The site on this target, a maleylpyruvate isomerase family mycothiol-dependent enzyme from an unclassified Rhizobium, poses a mixed chemical problem. Its largely helical surface sets aliphatic and aromatic side chains among histidines, arginines and acids, so a binder must cover nonpolar patches while accommodating charges of both signs. Nothing here is measured: all structures and effects on binding are a model's predictions.

Target sequence: MMSYSEAEERARLKERLGAGARYDSDAAPGQALLMARRGTAYFARRLNELSDADLDGPSLVEGWSRRHVVAHVGYNARRLARIAGAARRGMRNELPPEADGPPETVEFGSTLPAHALRYLFKHSEVHLNVEWRDLPAQGWPLSIEIMEGVAIPAATTPLMRAREVWLQAVNLNNGASIAEVPAILAEQLRRDVPKGPKANFLDVPPTGAKLT

The starting binder, a two-helix minibinder of 64 residues: MKKKEIQLKALKDNIKESIIFAEEIREKIKKTGNPEDIEIYREVLEKIEKSIKELIEILEEMEE

The binder's first helix runs from target Pro113 past Tyr119 to Val130, and its second helix lies alongside. Every mutation is in the binder, and each trial is built on and compared with the current lead, initially the starting design.

Trial 1, Ile25Tyr, is predicted to weaken binding greatly. In the first helix, Ile25 rests against target Val130, and with tyrosine the complex can no longer be placed reliably. A long ring with a polar tip may not fit this small nonpolar contact.

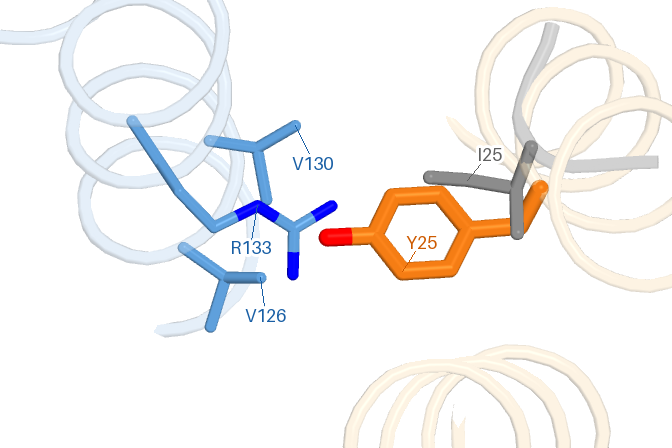
Ile25Tyr near target Val126, Val130 and Arg133, with the old side chain gray, the new one orange and target residues blue. Only one of the repeated predictions is pictured each time, with dashes for its possible hydrogen bonds; only those that persist from model to model count as bonds in the text.

Trial 2 combines Leu11Ile and Phe21Tyr, and the modelled interface deteriorates sharply. Leu11 only grazes target His115, whereas Phe21 sits among target His123, Val126, His127 and Val130. The mutant has no dependable binding geometry. Burying a hydroxyl could be costly, as could β-branching in the helix, and the two are not separated.

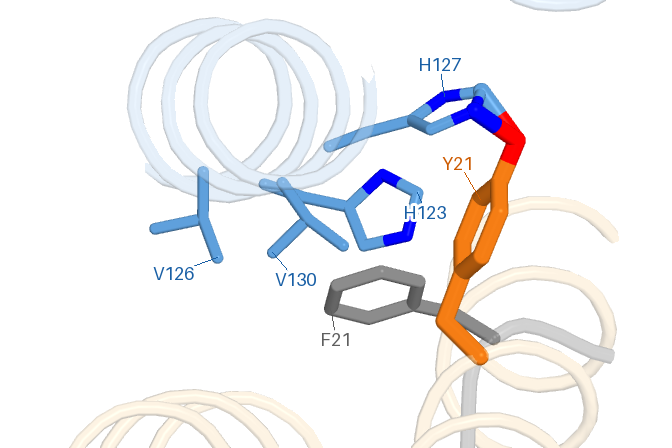
Phe21Tyr with target His123, Val126, His127 and Val130.

Trial 3 makes Ile40Val, which is expected to reduce affinity substantially. Both side chains reach from the second helix to target Val126, so the contacts do not explain so large a loss. Valine, one carbon smaller, may fill the space less well.

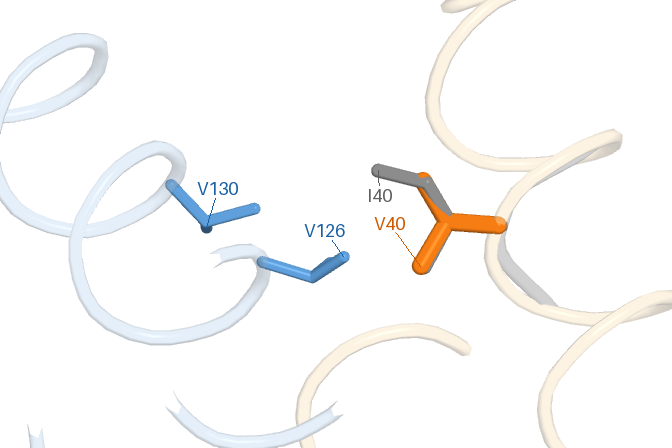
Ile40Val with target Val126 and Val130.

With Asn34Asp in trial 4, the modelled interaction gets weaker. Asn34, in the loop between the binder's helices, brushes target Arg133, while aspartate forms a salt bridge with target Arg22. An exposed ion pair may repay little of the cost of shedding water. The starting design remains the current lead.

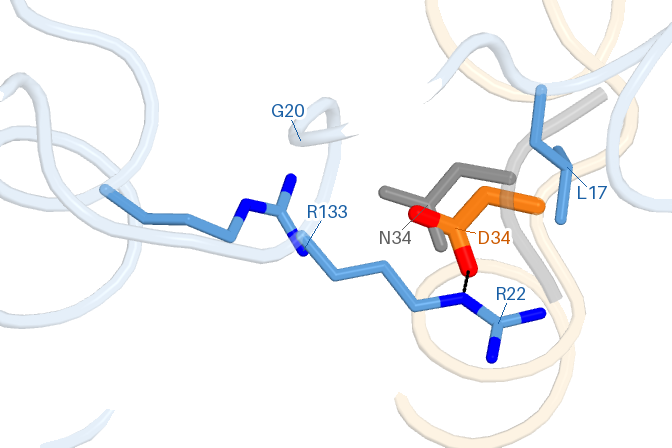
Asn34Asp with target Leu17, Gly20, Arg22 and Arg133.

Trial 5, Ile40Phe, is predicted to strengthen binding. The binder adopts a different pose, and position 40 exchanges target Val126 for Tyr23, Val130 and Arg133. A broad ring can meet aromatic, aliphatic and arginine surfaces together, which plausibly accounts for the gain. Phe40 is carried forward in the current lead.

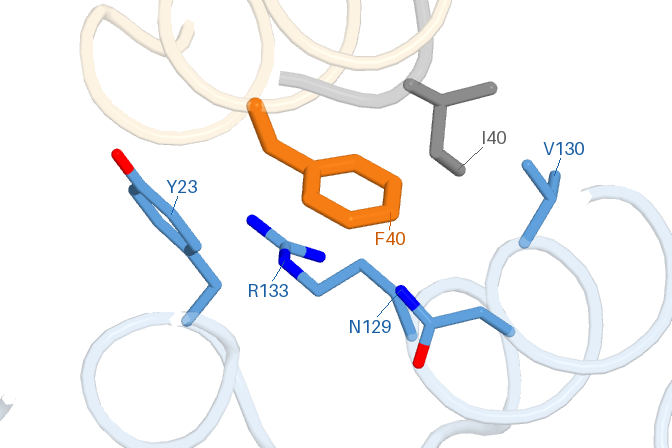
Ile40Phe with target Tyr23, Asn129, Val130 and Arg133, the old binder overlaid on the new pose.

Trial 6 pairs Tyr41Arg with Leu55Trp and leaves predicted affinity about the same. Arginine turns a hydrogen bond to target Asp134 into a salt bridge, but brings positive charge near target Arg133. Leu55 touches target Tyr119; tryptophan adds target Ala116 and His123, plus a hydrogen bond to the Ala116 backbone. As the pose shifts, the first helix gains contact with target Phe108 and Thr111 but loses some with Pro113 and His115. These effects may cancel, and neither mutation is kept.

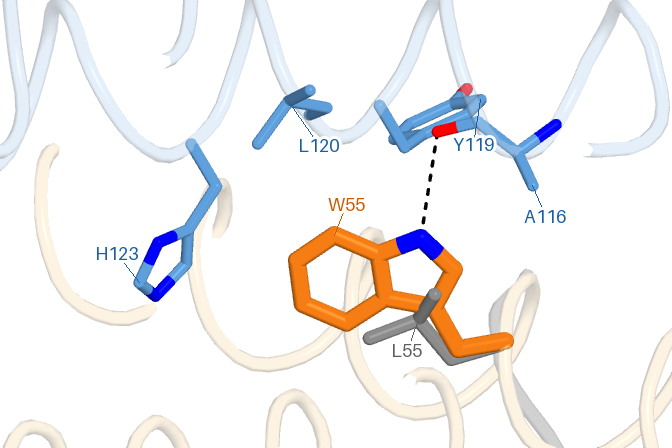
Leu55Trp with target Ala116, Tyr119, Leu120 and His123, the old binder overlaid on the new pose.

In trial 7, Gln7Asn and Phe40Asn together are expected to reduce affinity severely. Asn7 still meets target Pro113, but the backbone hydrogen bond to target His115 disappears in a shifted pose. Asn40 only skims target Tyr23 and Arg133 and gives up Val130. Replacing the ring with a small amide is the likelier cause, though it is not tested alone.

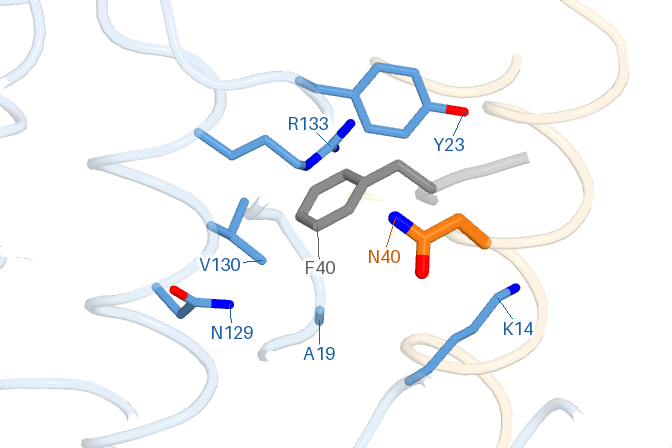
Phe40Asn with target Tyr23, Asn129, Val130 and Arg133.

Trial 8 introduces Ile6Val and Phe40Leu, and the modelled interaction gets much weaker. Ile6 has no stable partner, and valine hardly reaches target Thr111. Leu40 retreats to target Val126, abandoning the ring's contacts, and the shifted first helix loses interactions with target His115 and Tyr119. Although two residues change, the result suggests that position 40 needs more than nonpolar character.

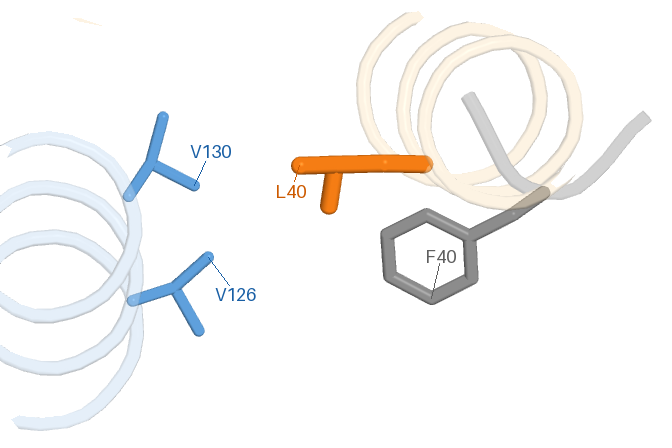
Phe40Leu with target Val126 and Val130, the old binder overlaid on the new pose.

Lys28Arg, in trial 9, is predicted to weaken binding. Late in the first helix, either residue forms a salt bridge with target Asp134 while lying near the like charge of target Arg88. Binder Lys47 loses contact with target Val126, but the local contacts offer no clear explanation.

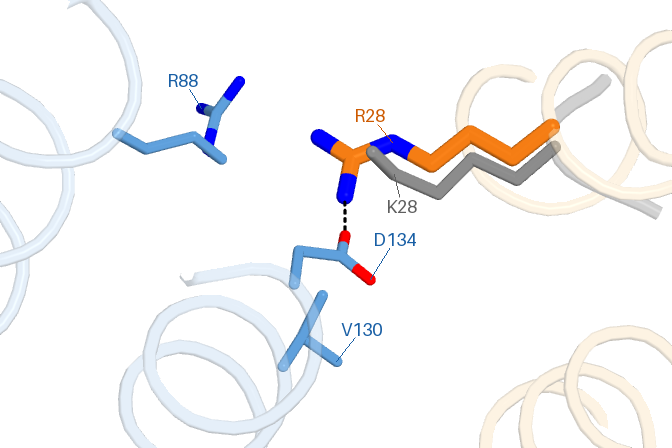
Lys28Arg with target Arg88, Val130 and Asp134.

Trial 10 brings Asn14Ile and Leu55Ile, and the modelled interface deteriorates markedly. Ile14 retains asparagine's contact with target Tyr119 and adds target Ala116. Ile55 leaves Tyr119 and scarcely touches target His115, while binder Gln7, Leu11 and Glu17 also lose interactions. Both new residues branch close to the backbone, which may hinder their fit, but either could be responsible.

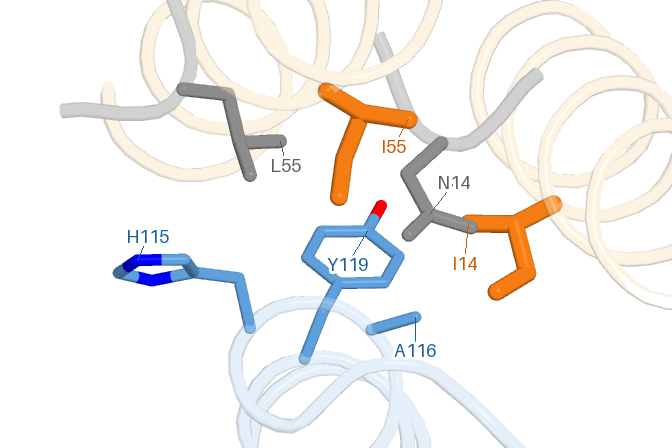
Asn14Ile and Leu55Ile with target His115, Ala116 and Tyr119.

Trial 11, Ile6Lys with Asn14Leu, is expected to enhance affinity. Previously without a steady partner, position 6 now lies against target Glu107 and Phe108 and forms a salt bridge with Glu107. Position 14 moves from target Tyr119 to Ala116 and Leu120, a nonpolar setting suited to leucine. The pose shifts: binder Met1 reaches Phe108, and binder Gln7 trades its hydrogen bond with target His115 for bonds with Thr111. Both mutations enter the current lead, with their separate contributions unknown.

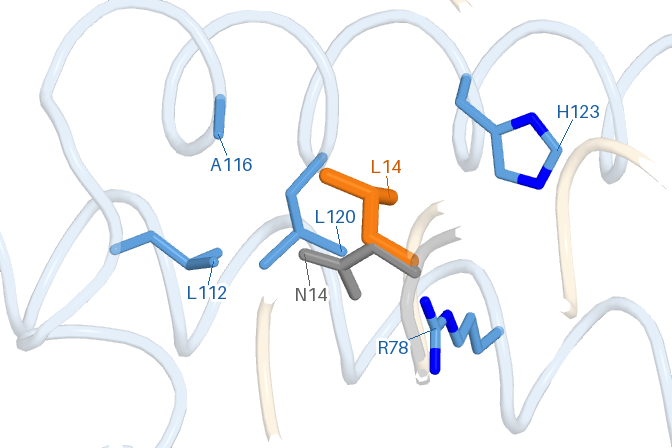
Asn14Leu with target Arg78, Leu112, Ala116, Leu120 and His123, the old binder overlaid on the new pose.

For Leu14Phe and Glu54Asp in trial 12, the modelled interaction gets weaker. Phe14 leaves target Ala116 and Leu120 for Arg78 and Tyr119, perhaps because the ring is too bulky for leucine's place. In the second helix, the shorter Asp54 loses glutamate's hydrogen bond to target His115. Either loss could matter, and binder Met1 and Gln7 shed contacts too.

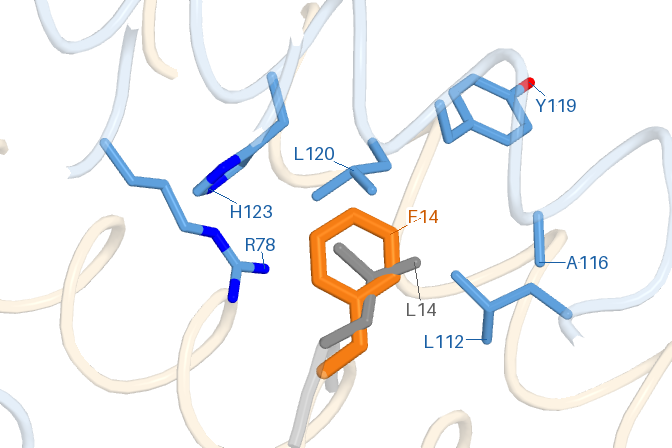
Leu14Phe with target Arg78, Ala116, Tyr119 and Leu120.

Trial 13, Glu36Met, makes no appreciable difference to predicted binding and is not retained. Early in the second helix, Glu36 has only glancing contact with target Met2, Tyr23 and Arg133, and methionine just brushes Tyr23. The position appears peripheral in this pose.

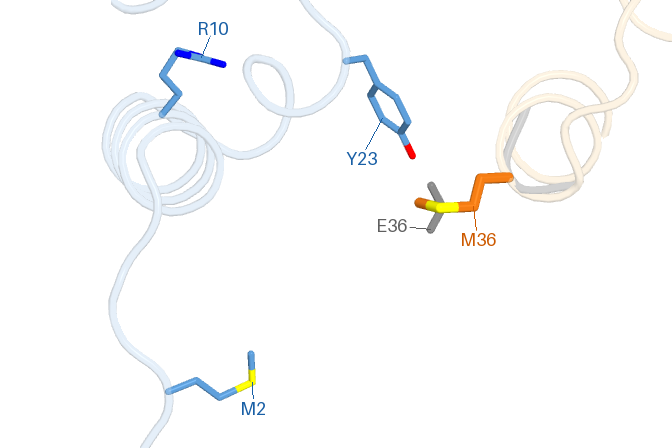
Glu36Met with target Met2, Arg10 and Tyr23.

Under Ala10Gly and Glu17Asp in trial 14, the modelled interface holds about level. Glycine gives up most of alanine's contact with target Leu112. Glu17 lies against target Arg78 but near the like charge of target Glu98; aspartate avoids that repulsion, forms a salt bridge with Arg78 and hydrogen-bonds to target His123. Better polar pairing may offset the lost packing, and the current lead stands.

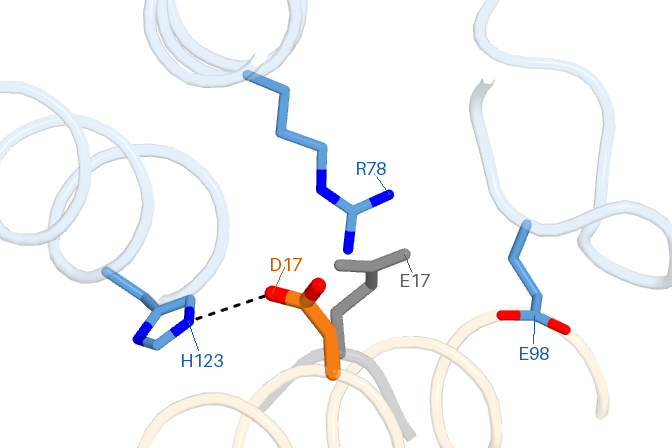
Glu17Asp with target Arg78, Glu98 and His123.

Trial 15 joins Lys3Glu to Phe21Leu, and expected affinity is essentially unchanged. Position 3 touches target Thr111 with either charge. Leu21 keeps only target His127 from the ring's partners, but binder Ile25 reaches target Val130, and binder Ser18 and Ser51 hydrogen-bond to target His123. Neighbors seem able to compensate for a smaller nonpolar residue. Neither mutation is adopted.

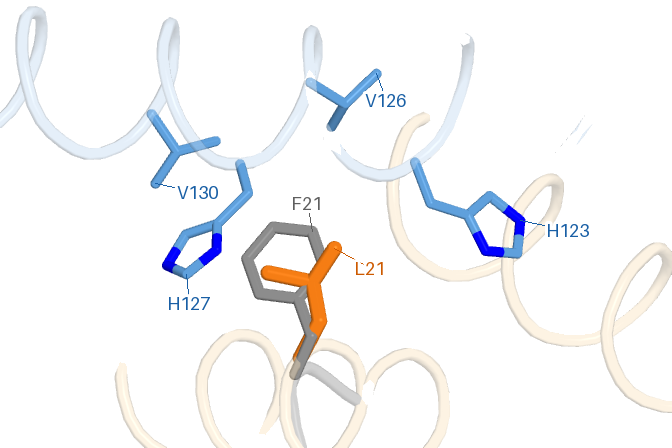
Phe21Leu with target His123, Val126, His127 and Val130.

Trial 16, Met1Val, leaves the modelled interaction much as it was and is not kept. Valine loses methionine's contact with target Phe108, suggesting that this terminal contact contributes little.

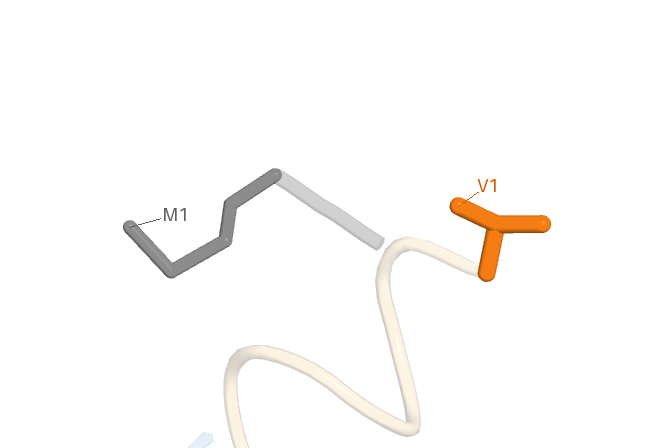
Met1Val, with the old binder overlaid on the new pose and no target residue close enough to draw.

The best design overall comes from trial 11 and carries Ile6Lys, Asn14Leu and Ile40Phe. It is predicted to bind far more strongly than the starting design, with a confidently modelled interface.

Final sequence: MKKKEKQLKALKDLIKESIIFAEEIREKIKKTGNPEDIEFYREVLEKIEKSIKELIEILEEMEE

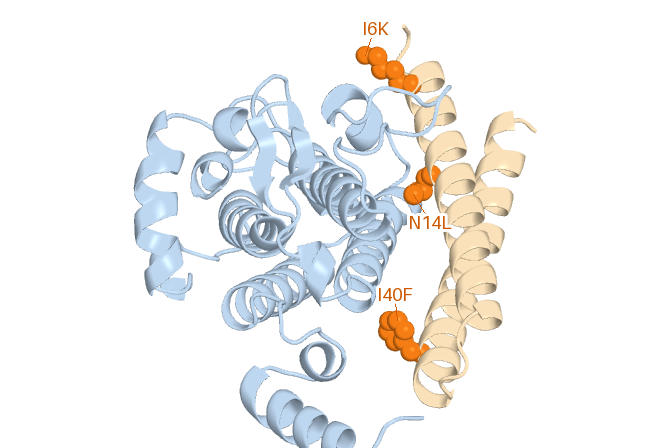
The final complex, with the target pale blue, the binder pale orange and side chains that differ from the start as orange spheres.

The predictions favor an aromatic ring at binder position 40, against target Val130 and Arg133. They also favor, as a pair, leucine at 14 on target Ala116 and Leu120 and lysine at 6 beside target Glu107 and Phe108. Position 21 suits a nonpolar residue near target His127, with leucine tolerated in the combination tried, and Leu55 covers target Ala116 and Tyr119. Around these, the modelled interface uses salt bridges from binder Asp13, Lys28 and Asp37 to target Arg78, Asp134 and Arg133, respectively, and hydrogen bonds from binder Gln7 and Glu54 to target Thr111 and His115. Binder positions 1 and 36 appear permissive.

The predictions disfavor tyrosine at 25, arginine at 28, aspartate at 34 and valine at 40. On the less certain evidence of paired mutations, they also argue against leucine or asparagine at 40, tyrosine at 21, isoleucine or phenylalanine at 14, isoleucine at 55 and aspartate at 54. An added salt bridge alone does not assure a predicted gain, and this surface appears to reward nonpolar side chains of the appropriate shape and reach.